# Fitting a helical minibinder to an ApeI dehydratase-like protein

A protein surface that mixes hydrocarbon side chains, charges and exposed backbone sets a binder two tasks: to cover the nonpolar parts closely, and to compensate polar groups for the water they lose. The site considered here, on an ApeI dehydratase-like domain-containing protein from Spirochaetales, poses this problem to a 67-residue minibinder.

Target sequence: MPENLHDIVNETVLEKADNKVSLKFVIPSSSDFFDGHFPEFKLLPAVAQFEIITRFSRKYFGTQRYVPSIKRIKFSAPIRPDSVIRLDLTHNVEKGTVSFTMADFDISEKVYSSGSFCVIDE

Starting binder sequence: GGEEIIDFIEVLLKSDNSEEFVEQVKKILREDKKLRRKLKDAYSRSVPEFVRIAYKLMKEVKEILSQ

All structures and outcomes are computed rather than measured, and real binding may differ.

## p.Tyr55Glu

Binder Tyr55, in helix 4, rests against target His37 and Val47. By the model's reckoning, the p.Tyr55Glu variant is a weaker binder than the starting design. No reliable pose emerges, but losing nonpolar cover over target Val47 may be costly in this setting. The replacement is dropped.

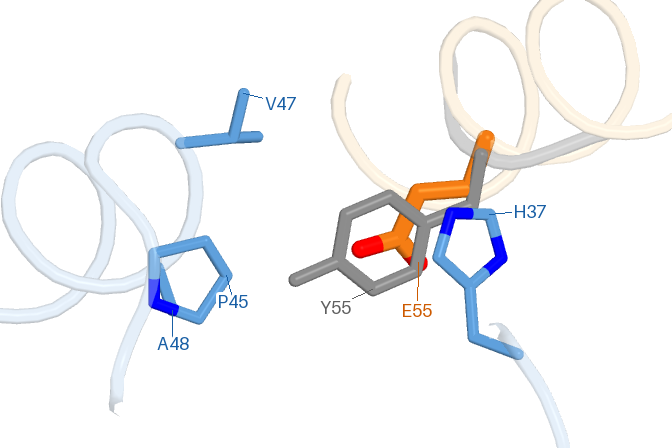
The p.Tyr55Glu variant laid onto the earlier pose, with the old side chain gray, the new one orange, and target His37, Pro45, Val47 and Ala48 blue. Throughout, dashed lines are the polar contacts of just the one model drawn; the description keeps to bonds found in a majority of the models.

## p.Tyr55Arg

The next design gives the same binder position a positive charge. In the p.Tyr55Arg variant, the predicted association is weaker than in the starting design, which stays. The pose is again uncertain. Since both charges fare poorly, the loss of the ring may matter more than the sign of the charge.

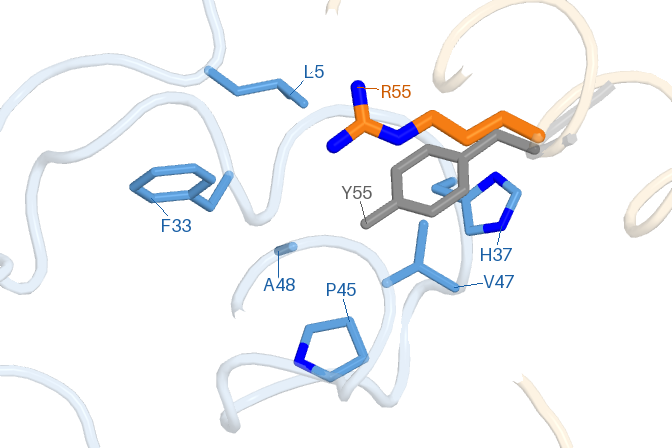
The p.Tyr55Arg variant laid onto the earlier pose, near target Phe33, His37 and Val47.

## p.Ser44Ile and p.Tyr55Arg

Binder Ser44, in helix 3, shares a backbone hydrogen bond with target Tyr66. The binder is altered by p.Ser44Ile together with p.Tyr55Arg. Its modelled grip is thereby greatly loosened relative to the start, and neither is kept. The loss exceeds that from arginine alone, suggesting that branched isoleucine disturbs the backbone pairing, though there is no dependable structure to confirm it.

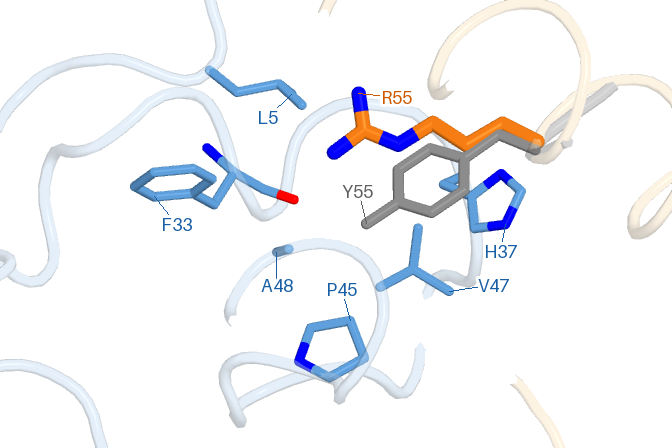
The p.Tyr55Arg replacement from this pair, laid onto the earlier pose beside target His37, Pro45 and Val47.

## p.Ala54Leu

Binder Ala54, in helix 4, makes no steady contact with the target. The prediction for p.Ala54Leu is an improvement on the start. Leucine reaches target Val47, probably burying nonpolar surface that a methyl group leaves open. Elsewhere, binder Asp16 settles against target Pro45, while binder Met58 leaves target Phe38. This becomes the best design so far.

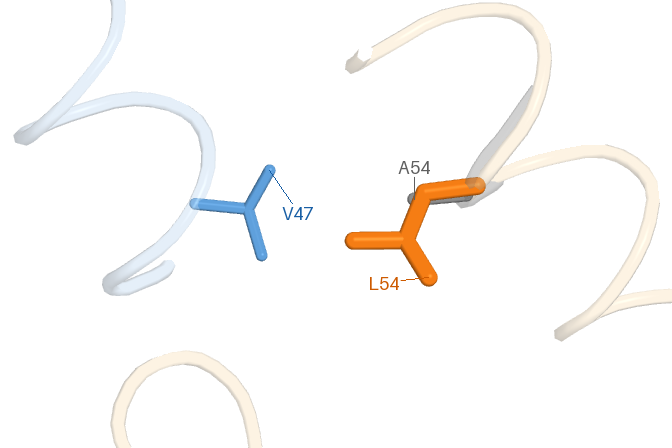
The p.Ala54Leu replacement beside target Val47.

## p.Ser44Asn and p.Lys62Arg

Binder Ser44 now hydrogen-bonds to target Arg65 as well as Tyr66, and binder Lys62, in helix 4, grazes target His37. By the model's reckoning, the variant with p.Ser44Asn and p.Lys62Arg binds more strongly than the best design so far.

Asparagine keeps serine's bonds, lies against target Arg65 and adds a hydrogen bond to the Tyr66 backbone. Binder Arg62 still only brushes His37. The amide plausibly suits this exposed strand edge, but the two effects cannot be separated. Both replacements are carried forward.

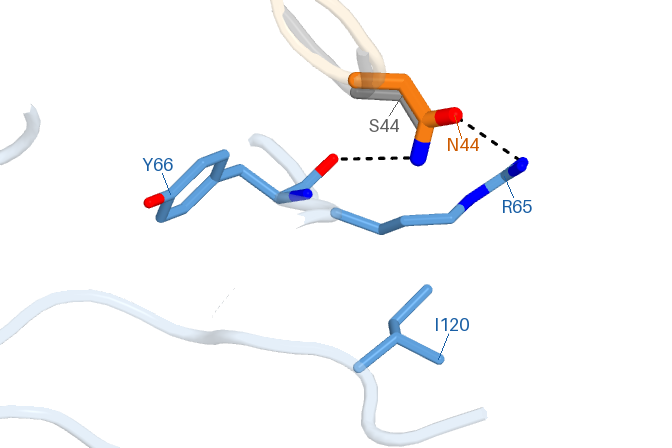
The p.Ser44Asn replacement with target Arg65, Tyr66 and Ile120.

## p.Leu12Met and p.Tyr43Pro

Binder Leu12, in helix 1, touches target Phe50 and Phe75. Binder Tyr43, in helix 3, sits among target Phe50, Tyr66, Val67 and Pro68. With p.Leu12Met and p.Tyr43Pro, the computed association is weaker than in the best design so far.

Methionine retains leucine's partners and adds target Val47. Proline merely skims target Arg65 and Tyr66, and neighboring binder Asn44 loses its side-chain bonds. Proline's short ring and missing amide hydrogen may be responsible, although it is not tested alone. The pair is discarded.

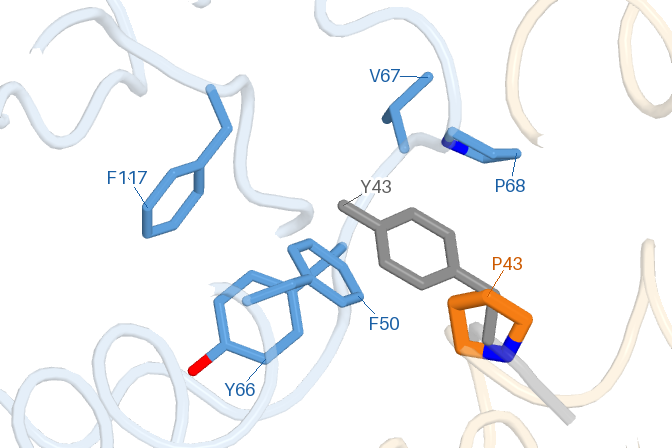
The p.Tyr43Pro replacement with target Phe50, Tyr66, Val67 and Pro68.

## p.Glu49Asn

Binder Glu49, in helix 4, has no consistent partner on the target. The binder is altered by p.Glu49Asn, and its expected grip stays about that of the best design so far. Asparagine finds no partner either, which probably explains the indifference. Glutamate is retained.

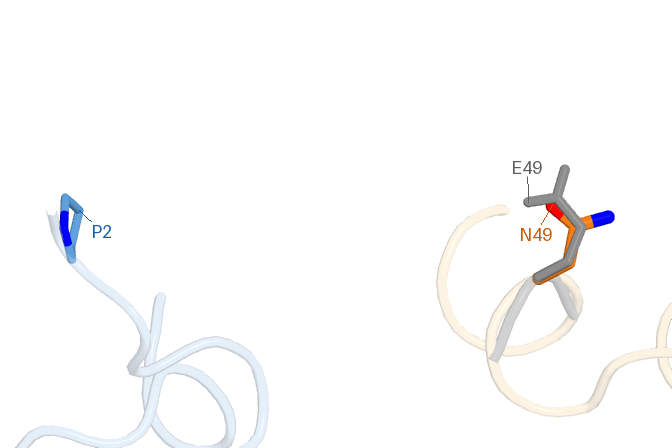
The p.Glu49Asn replacement with target Pro2.

## p.Tyr43Asp and p.Arg45Glu

In helix 3, binder Tyr43 covers the patch around target Phe50, while binder Arg45 lies near the like charge of target Arg65. The prediction for p.Tyr43Asp with p.Arg45Glu is a large setback from the best design so far. The complex cannot be placed reliably. Reversing the charge might relieve repulsion, but the cost of burying aspartate among nonpolar groups could outweigh that. Neither is kept.

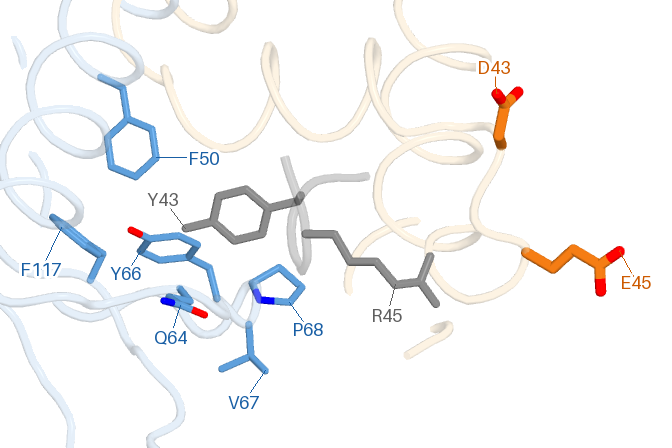
The p.Tyr43Asp and p.Arg45Glu replacements laid onto the earlier pose, with target Phe50, Gln64, Tyr66 and Pro68.

## p.Tyr55Lys

Binder Tyr55 still lies against target His37 and Val47. By the model's reckoning, the p.Tyr55Lys variant binds about as well as the best design so far. Lysine makes no lasting contact, and binder Phe8 loses target Ile70. The contrast with the earlier charged replacements may arise because binder Leu54 now also covers target Val47, though the side chains differ too. Tyrosine stays.

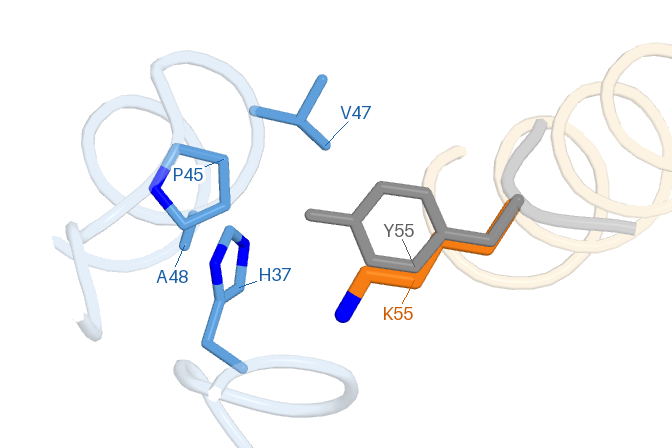
The p.Tyr55Lys replacement with target His37, Pro45, Val47 and Ala48.

## p.Val47Arg and p.Tyr55Ile

The binder's own Val47, in helix 4, fits against target Glu51, Thr54 and Tyr66, two turns from binder Tyr55. With p.Val47Arg and p.Tyr55Ile, the predicted association is far weaker than in the best design so far. No trustworthy pose results. Since position 55 tolerates lysine in this background, suspicion falls on arginine, which may be too long for valine's niche and repelled by target Arg58. Both are dropped.

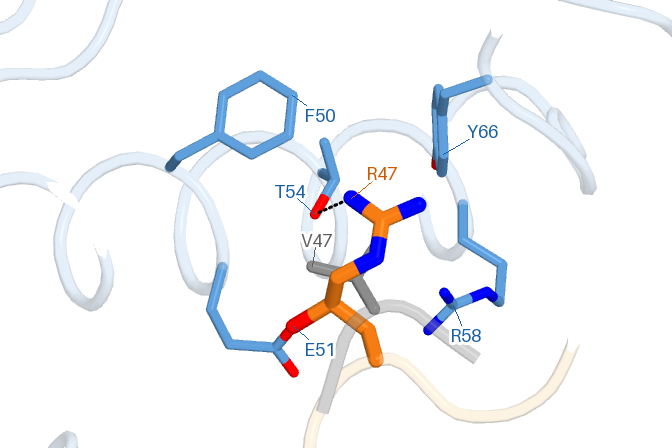
The p.Val47Arg replacement with target Glu51, Thr54, Arg58 and Tyr66.

## p.Leu12Ile

Binder Leu12 meets the rings of target Phe50 and Phe75. The binder is altered by p.Leu12Ile, and its modelled grip is loosened relative to the best design so far. Isoleucine contacts target Ala46 and Val47 instead. The two residues are isomers, so shape is the likely cause: branching nearer the backbone seems to draw the side chain away from the rings. Leucine remains.

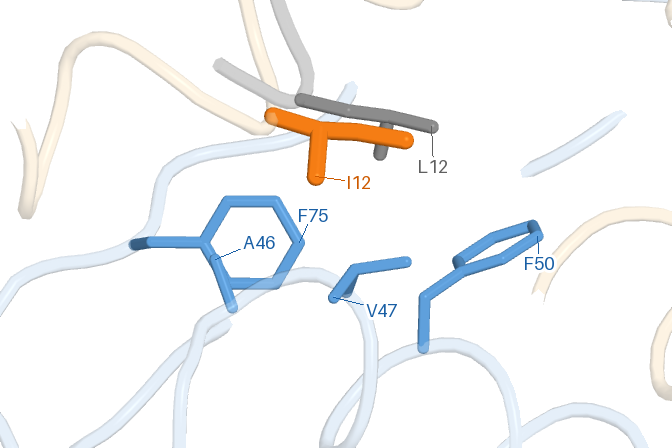
The p.Leu12Ile replacement with target Ala46, Val47, Phe50 and Phe75.

## p.Tyr43Trp and p.Asn44Phe

Binder Tyr43 and Asn44 together engage the target from Arg65 to Pro68. The prediction for p.Tyr43Trp with p.Asn44Phe is a setback from the best design so far.

Tryptophan keeps tyrosine's partners and hydrogen-bonds to the target Tyr66 backbone. Phenylalanine turns to target Ile120, giving up all of asparagine's hydrogen bonds, and binder Ile5 leaves target Pro68. Lost polar pairing, added bulk or both could be the cause. The pair is set aside.

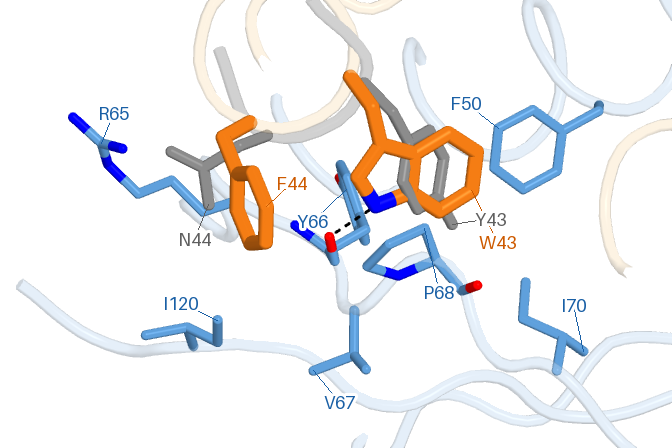
The p.Tyr43Trp and p.Asn44Phe replacements with target Phe50, Arg65, Tyr66 and Ile120.

## p.Tyr43Leu

This design changes only binder Tyr43, which contacts target Phe50, Tyr66, Val67 and Pro68. By the model's reckoning, the p.Tyr43Leu variant is a stronger binder than the best design so far.

Leucine holds the same partners and adds a backbone-to-backbone hydrogen bond with target Tyr66. The backbones of binder Asn44 and Arg45 now bond to target Arg65 and Gln64, respectively, and binder Phe8 reaches target Phe117. Target Arg65 no longer lies against Asn44 or near the like charge of Arg45. A smaller nonpolar side chain apparently lets helix 3 sit closer to the strand. The replacement is carried forward.

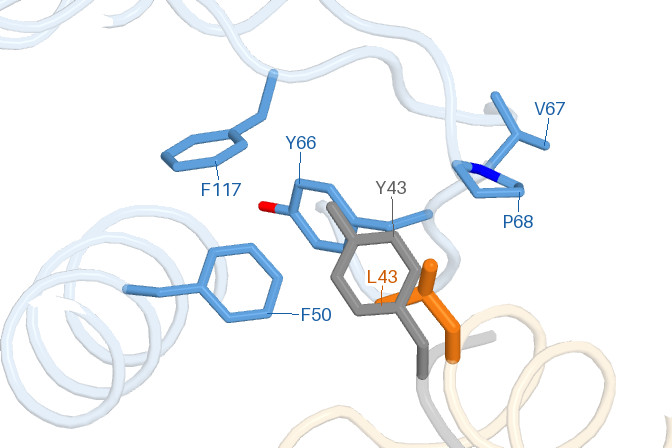
The p.Tyr43Leu replacement with target Phe50, Tyr66, Val67, Pro68 and Phe117.

## p.Tyr55Val

Binder Tyr55 now touches only target Val47. In the p.Tyr55Val variant, the computed association is about as strong as in the best design so far. Valine makes no steady contact, again suggesting that the ring is dispensable once binder Leu54 is present. The replacement is not adopted.

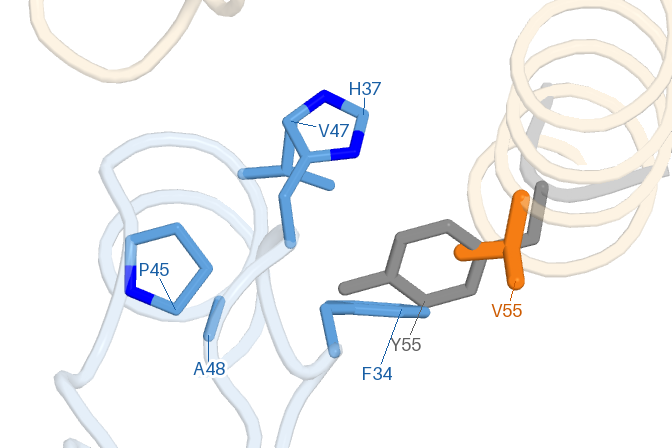
The p.Tyr55Val replacement with target Phe34, His37 and Val47.

## p.Val11Lys and p.Ser46Tyr

Binder Val11, in helix 1, rests on target Ile70 and Ile73, while binder Ser46, in a loop, grazes target Gln64. The binder is altered by p.Val11Lys and p.Ser46Tyr. Its predicted grip becomes much looser than that of the best design so far.

Lysine trades nonpolar packing for a hydrogen bond to the target Ile70 backbone, and tyrosine only brushes target Arg58. Binder Pro48 gains target Glu51, but binder Phe8 loses target Phe117, and binder Leu43 loses target Val67 and its backbone bond to Tyr66. Either replacement could be shifting the binder on the site. Neither is kept.

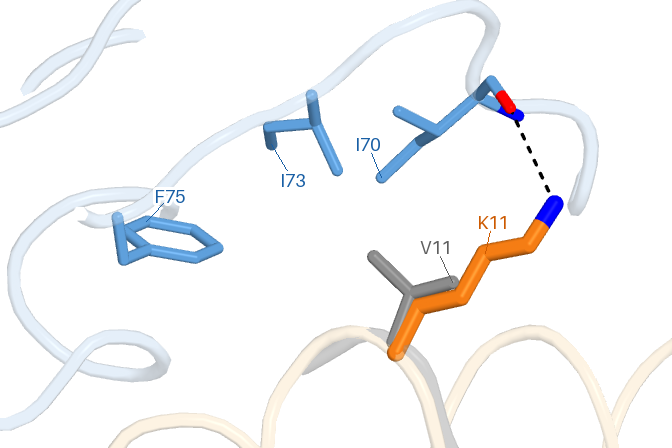
The p.Val11Lys replacement with target Ile70, Ile73 and Phe75.

## p.Asp7Tyr

Binder Asp7, in helix 1, only just reaches target Ile70. The prediction for p.Asp7Tyr is a roughly neutral change from the best design so far. The ring finds no stable partner, probably because it lies at the rim of the interface. Aspartate stays.

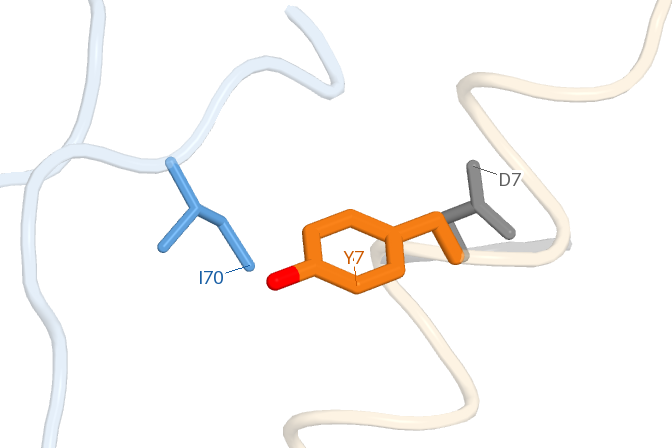
The p.Asp7Tyr replacement with target Ile70.

## What the target asks of a binder

The best design overall carries p.Tyr43Leu, p.Ser44Asn, p.Ala54Leu and p.Lys62Arg, and is predicted to bind far better than the start.

Final binder sequence: GGEEIIDFIEVLLKSDNSEEFVEQVKKILREDKKLRRKLKDALNRSVPEFVRILYKLMKEVREILSQ

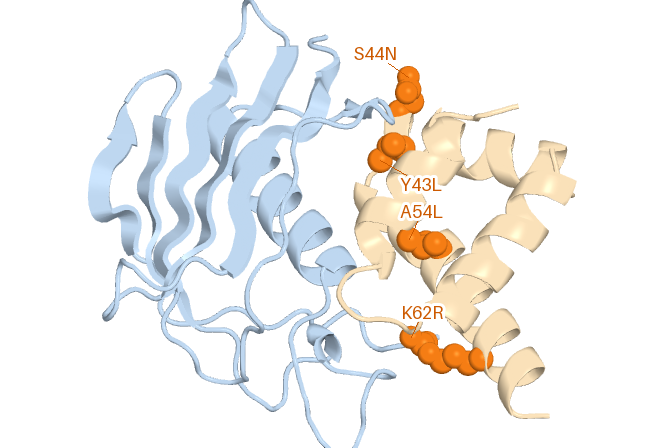
The final complex, with the target pale blue, the binder pale orange, and side chains that differ from the start as orange spheres.

The predictions favor nonpolar side chains of well-matched shape around target Phe50, supplied by binder Phe8, Leu12, Leu43, Val47 and Phe50. Leucine is preferred to isoleucine at position 12 and to tyrosine at 43. On the flanks, binder Val11 covers target Ile70 and Ile73, while binder Val51 and Leu54 cover target Val47.

They also favor hydrogen bonds from binder residues 43 to 45 to target Gln64, Arg65 and Tyr66, with a compact polar residue such as asparagine at 44. Binder positions 7 and 49 tolerate the replacements tried, as does 55 for lysine and valine in the later designs.

Designs with charge at binder positions 11, 43 or 47, proline or tryptophan at 43, or a bulky hydrophobic residue at 44 are all predicted to bind less well. These choices seem best avoided, although each is seen only alongside a second replacement.